Antibody Fv design against an anti-sigma factor antagonist

The target is an anti-sigma factor antagonist from Solirubrobacterales: MSLPPHEPPPFSLEQRRAQDGSRVVTVRGEIDLATAPEVQQALGARQDGETALVLDLLGTSFLDSSGIRVLVEAHRHGAAQGVPFRVAGSRPVRELLETTGVAAHLELVDAPPA

The starting Fv, with its heavy chain (HC) and light chain (LC) each numbered sequentially: VH: QVQLQESGAEVMKPGASVKISCKATGYTFSLEGLEWMKQRPGGGLEYIGEIYPKLGIIYYNEKFKGKATFTADTSSNTAYMQLSSLTSEDSAVYYCARKTDDGIYWGQGTTLTVSS VL: DIELTQSPATLSVTPGDSVSLSCRASQSVNDHLHWYQQKSHEPPRLLIKYATTRISGIPSRFSGSGSGTDFTLSINSVETEDFGMYFCGQDLKALKTFGGGTKLEIK

Structure prediction before any mutation:
Amino acid sequence: MSLPPHEPPPFSLEQRRAQDGSRVVTVRGEIDLATAPEVQQALGARQDGETALVLDLLGTSFLDSSGIRVLVEAHRHGAAQGVPFRVAGSRPVRELLETTGVAAHLELVDAPPA
Amino acid sequence: QVQLQESGAEVMKPGASVKISCKATGYTFSLEGLEWMKQRPGGGLEYIGEIYPKLGIIYYNEKFKGKATFTADTSSNTAYMQLSSLTSEDSAVYYCARKTDDGIYWGQGTTLTVSS
Amino acid sequence: DIELTQSPATLSVTPGDSVSLSCRASQSVNDHLHWYQQKSHEPPRLLIKYATTRISGIPSRFSGSGSGTDFTLSINSVETEDFGMYFCGQDLKALKTFGGGTKLEIK
């Protein structure tokens, strides 16, 4: 058994409604095969009146293929429902999304709304 | 519009392997995933798994691990599914399907018959 | 695994009738429930995505409703081209699953 070169925080997921009406889902830690289902379920849980959905990954150090799939499905869901989907990405996450070509299809923001 | 062309029908003996192809047309960025489904006569649809060729992402339904193997050739926009150790339980129509922003589009299906 | 149960198994109607097809999930799939039509010897075709969003080119007589565990596909004034199989499918979980189907047939 080996530890990762980084010590990621424990996985956690929180939700809140921002002042502009956006629903903000905040994830800390890693998104992988074990945690992606919870993230996907939270993103898919539409709330009445939300003006946008923002996934806050500023505290997320890693996405694997399961995490990328979650982002792709959230993008498609938002497009179908007419609710913008935005991602606030940490530096490692932004680099991963750019390397994979996924960033070109997402709306990346510097921070979640207040 | 025709976006997915699957290989032709196959008749195989038990114990053999078969490779079904699915040629996709159109844009091949990382969001263009391909799913594989099984439909037995008179039965419903069963999800086998999916592949995102440019991302190297592959997911298998646990039921089909060891049975199905996905590969792709991005230069020809062709995905493949190999089914190994064929039995009569594998006789079905196999579909590939392409997820896009505006929906999911299915190939015409490949009929596989496994008989002794 | 999320099991989807469709009812009825067969629905016999006359063109012009209005019908409702049911899909019940064993656990909540939120709005990640999609409806497909399959005619004889054809691949399935997506009709409705995310429970209620009709695909471009699908006639307005098709509509979807529901969320969570109970979903309905409605066909207002069935036309002869509508006969065939109808499946629901969910992709909230990575393991995508489908219902057993409802056959819509001419009375």
């Amino acid at each position: 058994m080996s530890l990762p070169p980084h010590e990621p925080p424990p996985f956690s997921l929180e939700q809140r409604r921002a002042q502009d009406g956006s629903r903000v889902v905040t994830v800390r830690g890693e998104i992988d095969l074990a945690t992606a289902p919870e993230v996907q379920q939270a993103l898919g849980a539409r709330q009445d009146g939300e003006t946008a959905l923002v996934l806050d990954l500023l505290g997320t150090s890693f996405l694997d293929s399961s995490g990328i799939r979650v982002l792709v499905e959230a993008h498609r869901h938002g497009a179908a429902q007419g609710v913008p989907f935005r991602v606030a990405g940490s530096r490692p996450v932004r680099e991963l999304l750019e390397t994979t070509g996924v960033a070109a299809h997402l709306e990346l923001v510097d921070a979640p709304p207040a | 519009q025709v976006q997915l062309q699957e290989s032709g029908a196959e008749v195989m003996k038990p114990g053999a392997s078969v490779k079904i192809s699915c040629k996709a047309t159109g844009y091949t960025f990382s969001l263009e995933g391909l799913e594989w489904m099984k439909q037995r006569p008179g039965g419903g649809l069963e999800y086998i798994g999916e592949i995102y060729p440019k991302l190297g992402i592959i997911y298998y339904n646990e039921k089909f691990k060891g049975k199905a193997t996905f590969t792709a050739d991005t230069s020809s926009n062709t995905a493949y599914m190999q089914l190994s150790s064929l039995t009569s339980e594998d006789s079905a129509v196999y579909y590939c399907a392409r997820k896009t922003d505006d929906g999911i589009y299915w190939g015409q299906g490949t009929t596989l018959t496994v008989s002794s | 695994d999320i099991e989807l149960t469709q009812s009825p198994a067969t629905l016999s109607v006359t063109p012009g009738d209005s019908v409702s097809l049911s899909c019940r999930a064993s656990q909540s799939v939120n709005d990640h429930l999609h409806w497909y039509q399959q005619k004889s010897h054809e691949p399935p075709r997506l009709l409705i995505k995310y429970a209620t969003t009709r695909i471009s080119g699908i006639p307005s007589r098709f509509s979807g409703s529901g969320s969570g565990t109970d979903f309905t596909l409605s066909i207002n004034s069935v036309e002869t081209e509508d006969f065939g199989m109808y499946f629901c499918g969910q992709d909230l979980k990575a393991l995508k699953t489908f219902g057993g189907g409802t056959k819509l047939e001419i009375k």

All structures and outcomes here are computed rather than measured, and real binding may differ.

Candidate 1. HC L34 makes no lasting contact with the target, and LC K93, in CDR-L3, only grazes target Q40 and Q41. What follows from the double swap HC L34M/LC K93L? Prediction: the candidate ranks better, and both swaps enter the working design. HC M34 still has no lasting contact, while LC L93 rests against target P37. A nonpolar leucine plausibly suits the proline ring better than a charged lysine does, but the swaps come together, so neither can take the credit alone.

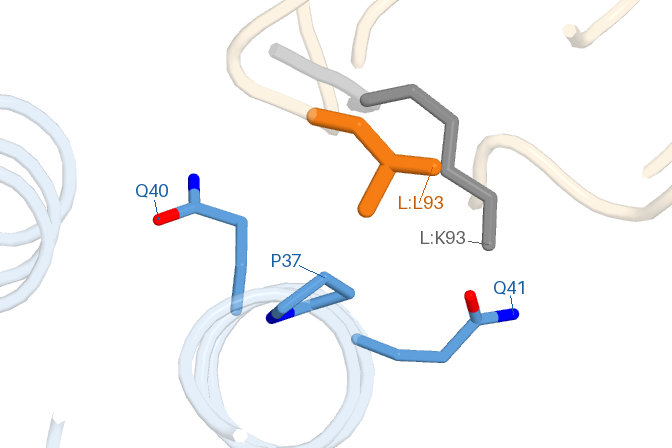
LC K93L with target P37, Q40 and Q41, showing the old side chain in gray, the new one in orange and target residues in blue. The close-ups each come from a single predicted structure, whose polar contacts are dashed; the discussion ignores those that don't recur across predictions.

Candidate 2. In CDR-L1, LC N30 hydrogen-bonds to the backbone of target Q41 and lies against G44 and A45. How does the long, positive side chain of LC N30R fare here? Prediction: the swap is expected to hurt, and is set aside. Arginine keeps only the contact with target A45, and neighboring LC D31 loses its hold on target H77, although the HC picks up contacts elsewhere. Glycine and alanine offer a shallow surface, which probably gives a long, flexible side chain little support.

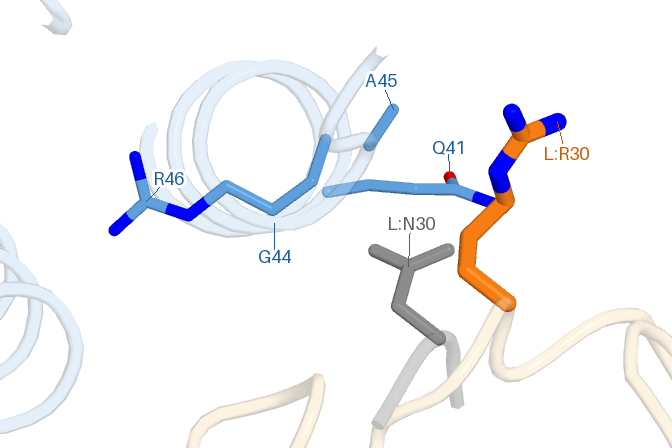
LC N30R with target Q41, G44, A45 and R46.

Candidate 3. The working design still has LC N30 against target Q41, G44 and A45. What does a ring do there, with LC N30H? Prediction: computed affinity rises, and the swap is carried forward. Histidine retains the asparagine's contacts and adds a hydrogen bond to the side chain of target Q41. Elsewhere, HC Y52 and Y59 settle against target R69. A flat ring likely fits well over target G44 and A45; this candidate alone cannot separate that fit from the added bond.

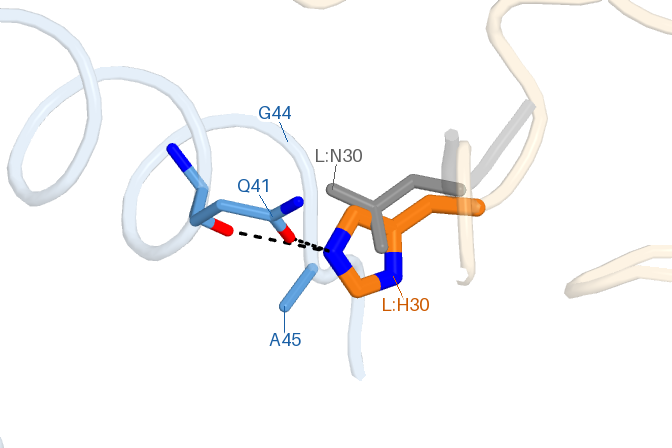
LC N30H with target Q41, G44 and A45.

Candidate 4. HC Y59, in CDR-H2, leans on the positively charged target R69. What happens when HC Y59D exchanges its ring for a negative charge? Prediction: a large computed loss, so the tyrosine stays. Aspartate does form a salt bridge with target R69, but HC I57 leaves target I68 and LC H30 loses its hydrogen bonds to target Q41. The arginine already has an acidic partner in HC E50, so a broad ring alongside it may be worth more than another carboxylate, which is costly to strip of water.

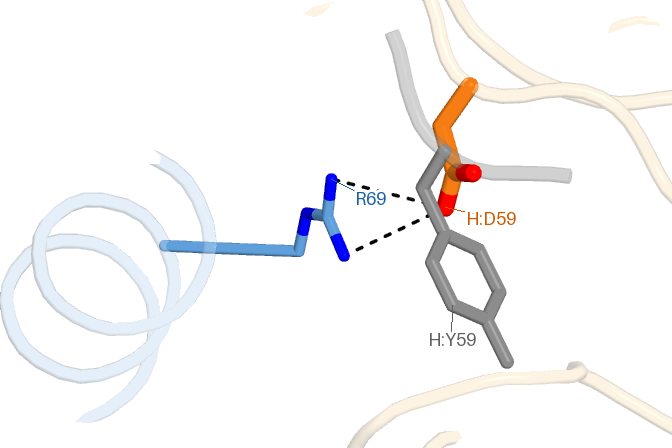
HC Y59D with target R69.

Candidate 5. HC T100 just brushes target R76, and LC A94 makes only slight contact with target Q40 and R69. What comes of enlarging both with HC T100W/LC A94W? Prediction: the pair ranks far worse, and neither swap is kept. HC W100 finds no stable partner, whereas LC W94 spreads across target L33, A36, P37, Q40, S66, R69 and V70. Meanwhile LC H30 loses its bonds to target Q41 and its contact with G44. The added bulk may push the LC out of position, though either tryptophan could be responsible. A long list of new contacts is no guarantee of a better fit.

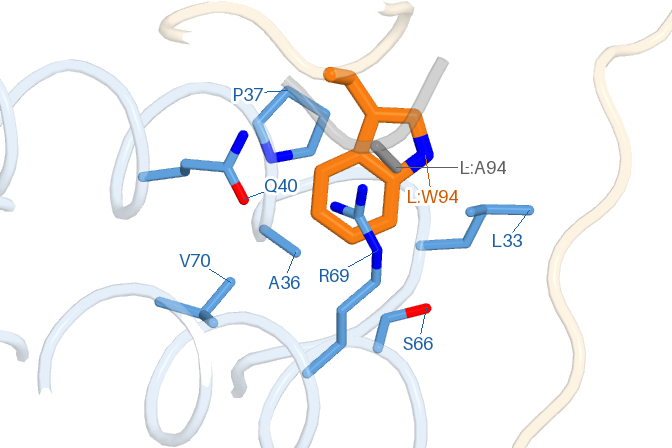
LC A94W with target L33, A36, P37, Q40, S66, R69 and V70.

Candidate 6. HC E32, in CDR-H1, is only just within reach of target R76. How does the design respond to a shorter acid, HC E32D? Prediction: computed affinity is essentially unchanged, and the working design keeps glutamate. Aspartate has the same marginal contact with target R76. With the charge preserved and so little contact at stake, side-chain length seems to matter little.

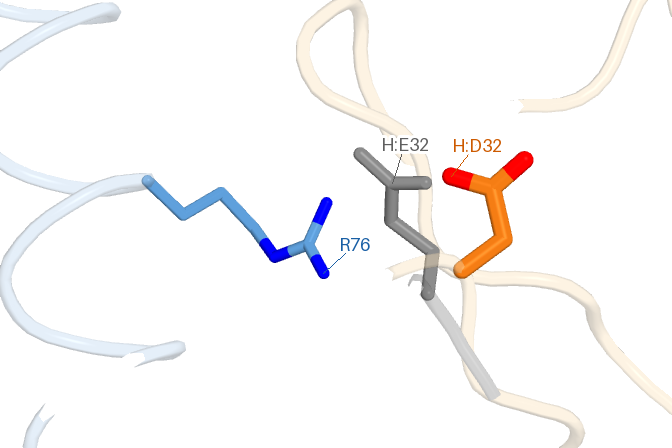
HC E32D with target R76.

Candidate 7. Consider again HC Y59 and its contact with target R69. What is the effect of removing just the hydroxyl, with HC Y59F? Prediction: the candidate ranks about level with the working design and is not adopted. Phenylalanine lies against target R69 as tyrosine does; that arginine loses its packing with HC Y52 and gains a hydrogen bond to the backbone of LC A94. Set beside the aspartate result, this suggests that the ring is the useful part of the tyrosine.

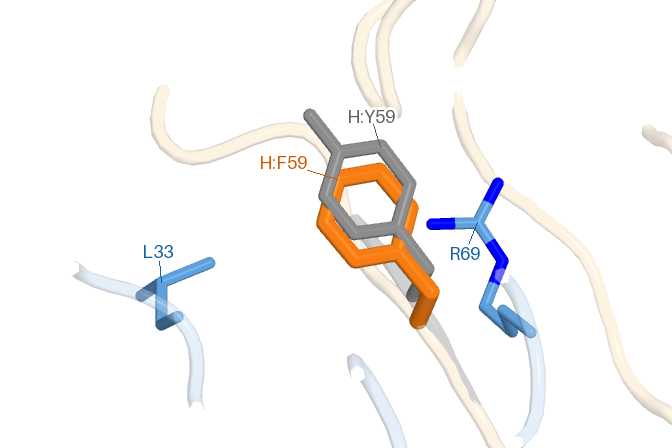
HC Y59F with target L33 and R69.

Candidate 8. In the working design, LC L93 nestles against target P37 and Q40. How does an aromatic side chain compare, in LC L93Y? Prediction: the swap is computed to be strongly unfavorable, and leucine remains. Tyrosine sits against target Q41 instead of P37 and Q40. LC H30 loses its hydrogen bonds to that same Q41, and HC Y59 comes away from target R69. The larger ring probably cannot take the leucine's place and disturbs its neighbors by settling elsewhere.

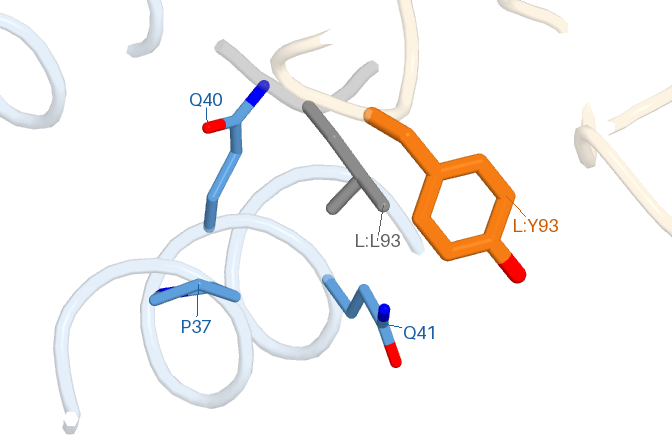
LC L93Y with target P37, Q40 and Q41.

Candidate 9. LC H30 covers target G44 and A45 and hydrogen-bonds to Q41. What does a small polar residue do in its place, with LC H30S? Prediction: modelled affinity falls, so histidine is retained. Serine hydrogen-bonds to the backbone of target G44 but gives up both the packing and the bonds to Q41. It appears too small to cover this patch, and its new bond does not make up the difference.

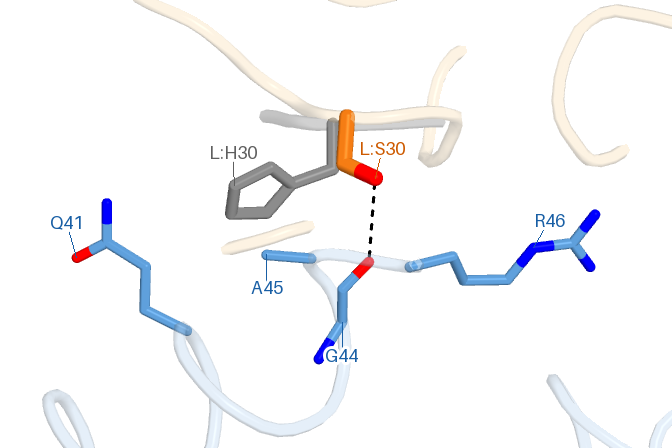
LC H30S with target Q41, G44, A45 and R46.

Candidate 10. LC S28 hydrogen-bonds to target Q41 through its own backbone. Does an acidic side chain, LC S28D, change the picture? Prediction: no appreciable change is expected, and serine stays. With aspartate the backbone bond disappears, leaving a glancing contact with target Q41. That bond apparently contributes little.

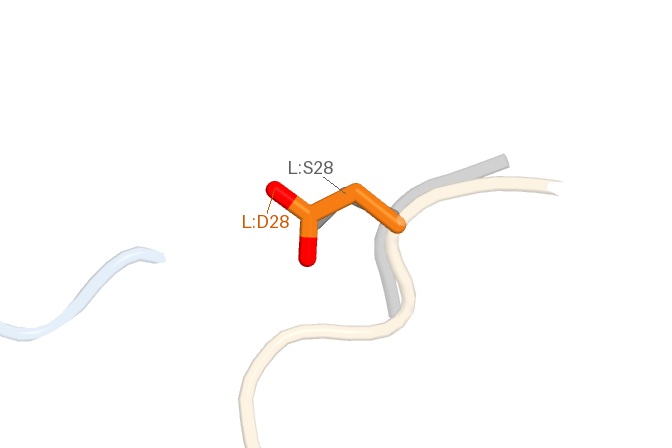
LC S28D, with no target residue near enough to be drawn.

Candidate 11. HC D101, in CDR-H3, skims target H75, R76 and A79, while LC H30 engages target Q41, G44 and A45. Where does HC D101E/LC H30R leave the design? Prediction: computed affinity falls steeply, and both swaps are dropped. HC E101 reaches target A79, but LC R30 again holds only A45, and LC D31 again loses its bond to target H77. Arginine is the likelier cause, given candidate 2, although the glutamate's own effect is not isolated.

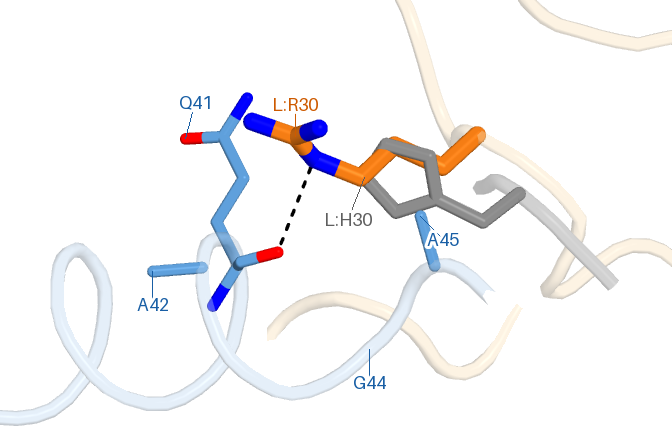
LC H30R with target Q41, A42, G44 and A45.

Candidate 12. LC K49, a framework residue, rests on target A80. What does a different positive side chain bring, with LC K49R? Prediction: the swap is computed to be roughly neutral and is not taken up. Arginine rests on target A80 too, and an alanine offers little to distinguish the two. HC E50 and Y59 lose packing against target R69, as HC L55 does against V102; the contacts do not explain why this carries no evident cost.

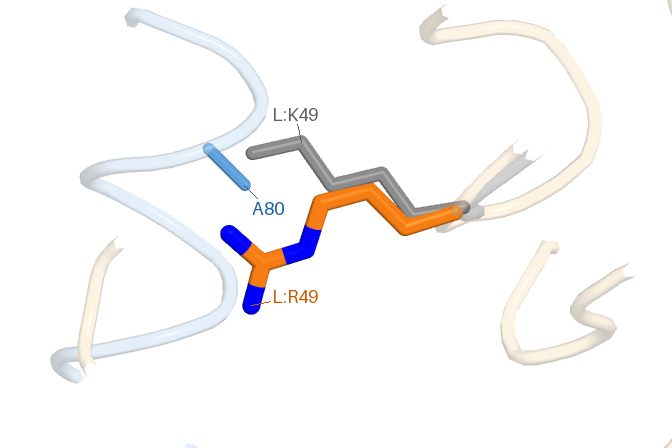
LC K49R with target A80.

Candidate 13. Suppose the same lysine on target A80 gives way to a short, rigid, uncharged residue. What is the result of LC K49P? Prediction: the ranking hardly moves, and the working design keeps lysine. Proline makes no persistent target contact, and LC D31 loses a hydrogen bond to target Q81, while the backbone of LC L92 gains one to target Q40. The lysine's contact with A80 thus looks dispensable in this design, though that says little about how a real framework would fold around a proline.

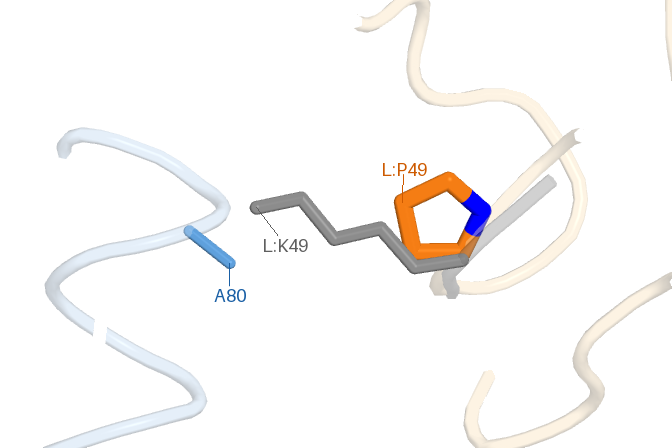
LC K49P with target A80.

Candidate 14. LC D31 hydrogen-bonds to target H77 and Q81 and also presses against H77. What happens when LC D31N keeps the shape and removes the charge? Prediction: a large computed gain, and the swap joins the working design. Asparagine keeps only the bond to target Q81, but its neighbors do more. LC Y50 and the backbone of LC D91 now hydrogen-bond to target H77, and LC K49 bonds to the backbone of target A80. A neutral amide is probably easier to bury here than a carboxylate, and it may free H77 for other partners.

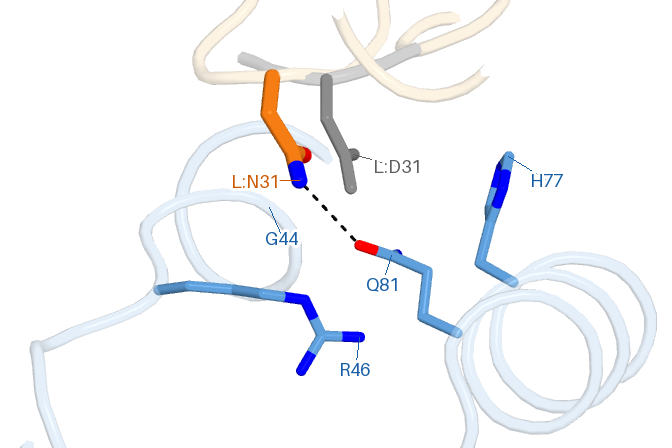
LC D31N with target G44, R46, H77 and Q81.

Candidate 15. LC H30 still bonds to target Q41 and lies over G44 and A45. How does a larger ring, LC H30Y, compare? Prediction: modelled affinity holds about steady, and histidine stays. Tyrosine lies across target Q41, G44 and A45 without the histidine's hydrogen bonds, and LC Q27 and S28 lose their bonds to Q41 as well. Coverage by a flat ring therefore seems to explain this position better than any particular hydrogen bond does.

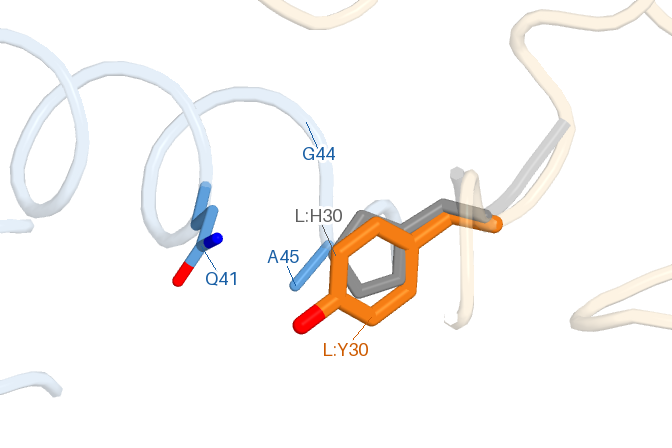
LC H30Y with target Q41, G44 and A45.

Candidate 16. LC H32 sits against target H77. What does the same exchange of rings do here, in LC H32Y? Prediction: it is expected neither to help nor to hurt, and is not kept. Tyrosine preserves the contact with target H77 and extends to G44. LC L93 regains target Q40, while LC K96 comes close to the like-charged target R76. These changes may offset one another, or each may simply be small.

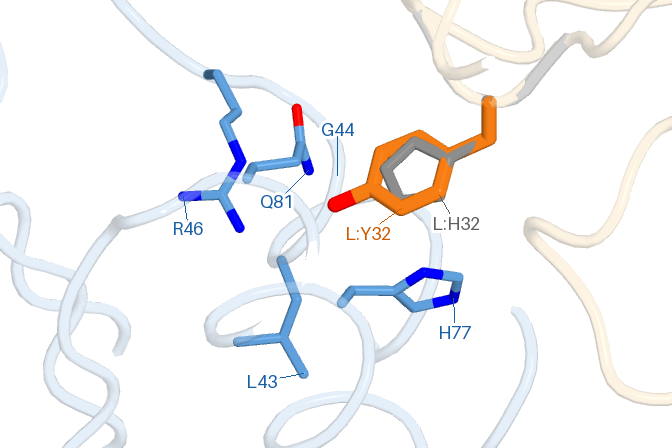
LC H32Y with target L43, G44, R46, H77 and Q81.

The best design overall is candidate 14, which carries HC L34M and LC N30H/D31N/K93L. It ranks far better than the start, and its interface is predicted with confidence.

Its sequence is: VH: QVQLQESGAEVMKPGASVKISCKATGYTFSLEGMEWMKQRPGGGLEYIGEIYPKLGIIYYNEKFKGKATFTADTSSNTAYMQLSSLTSEDSAVYYCARKTDDGIYWGQGTTLTVSS VL: DIELTQSPATLSVTPGDSVSLSCRASQSVHNHLHWYQQKSHEPPRLLIKYATTRISGIPSRFSGSGSGTDFTLSINSVETEDFGMYFCGQDLLALKTFGGGTKLEIK

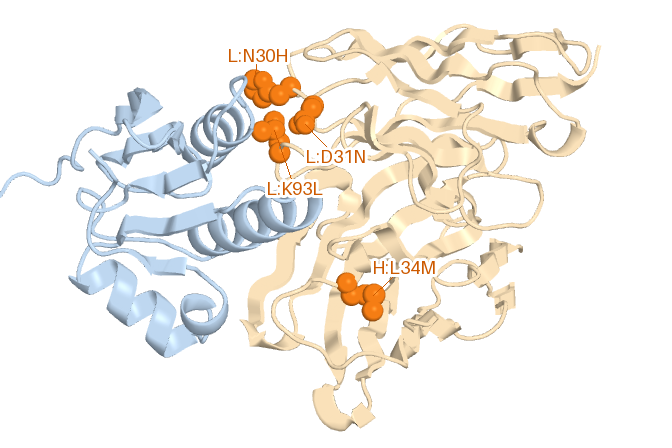
The whole final complex, with the target in pale blue, the binder in pale orange and the side chains that differ from the start as orange spheres.

What, then, does this target want from a binder? On the LC, the predictions favor a flat ring, histidine or tyrosine, at position 30 over target Q41, G44 and A45. They strongly favor neutral asparagine over aspartate at LC 31, facing target Q81, with LC Y50, H32 and the D91 backbone attending to target H77. At LC 93 they prefer leucine against target P37 to tyrosine, though its advantage over lysine is seen only together with HC L34M.

On the HC, the modelled interface centers on target R69, which pairs with E50 and is surrounded by Y47, Y52 and Y59. Of these, only position 59 is varied, and there the predictions favor an aromatic ring, with or without a hydroxyl. HC L31, L55 and I57 add nonpolar contacts around target V102, H105, S65 and I68, but their importance is untested.

The swaps tried at HC 32 and at LC 28, 32 and 49 make little predicted difference. The predictions argue against arginine or serine at LC 30, tyrosine at LC 93, tryptophans placed together at HC 100 and LC 94, and aspartate at HC 59, even though it makes a salt bridge.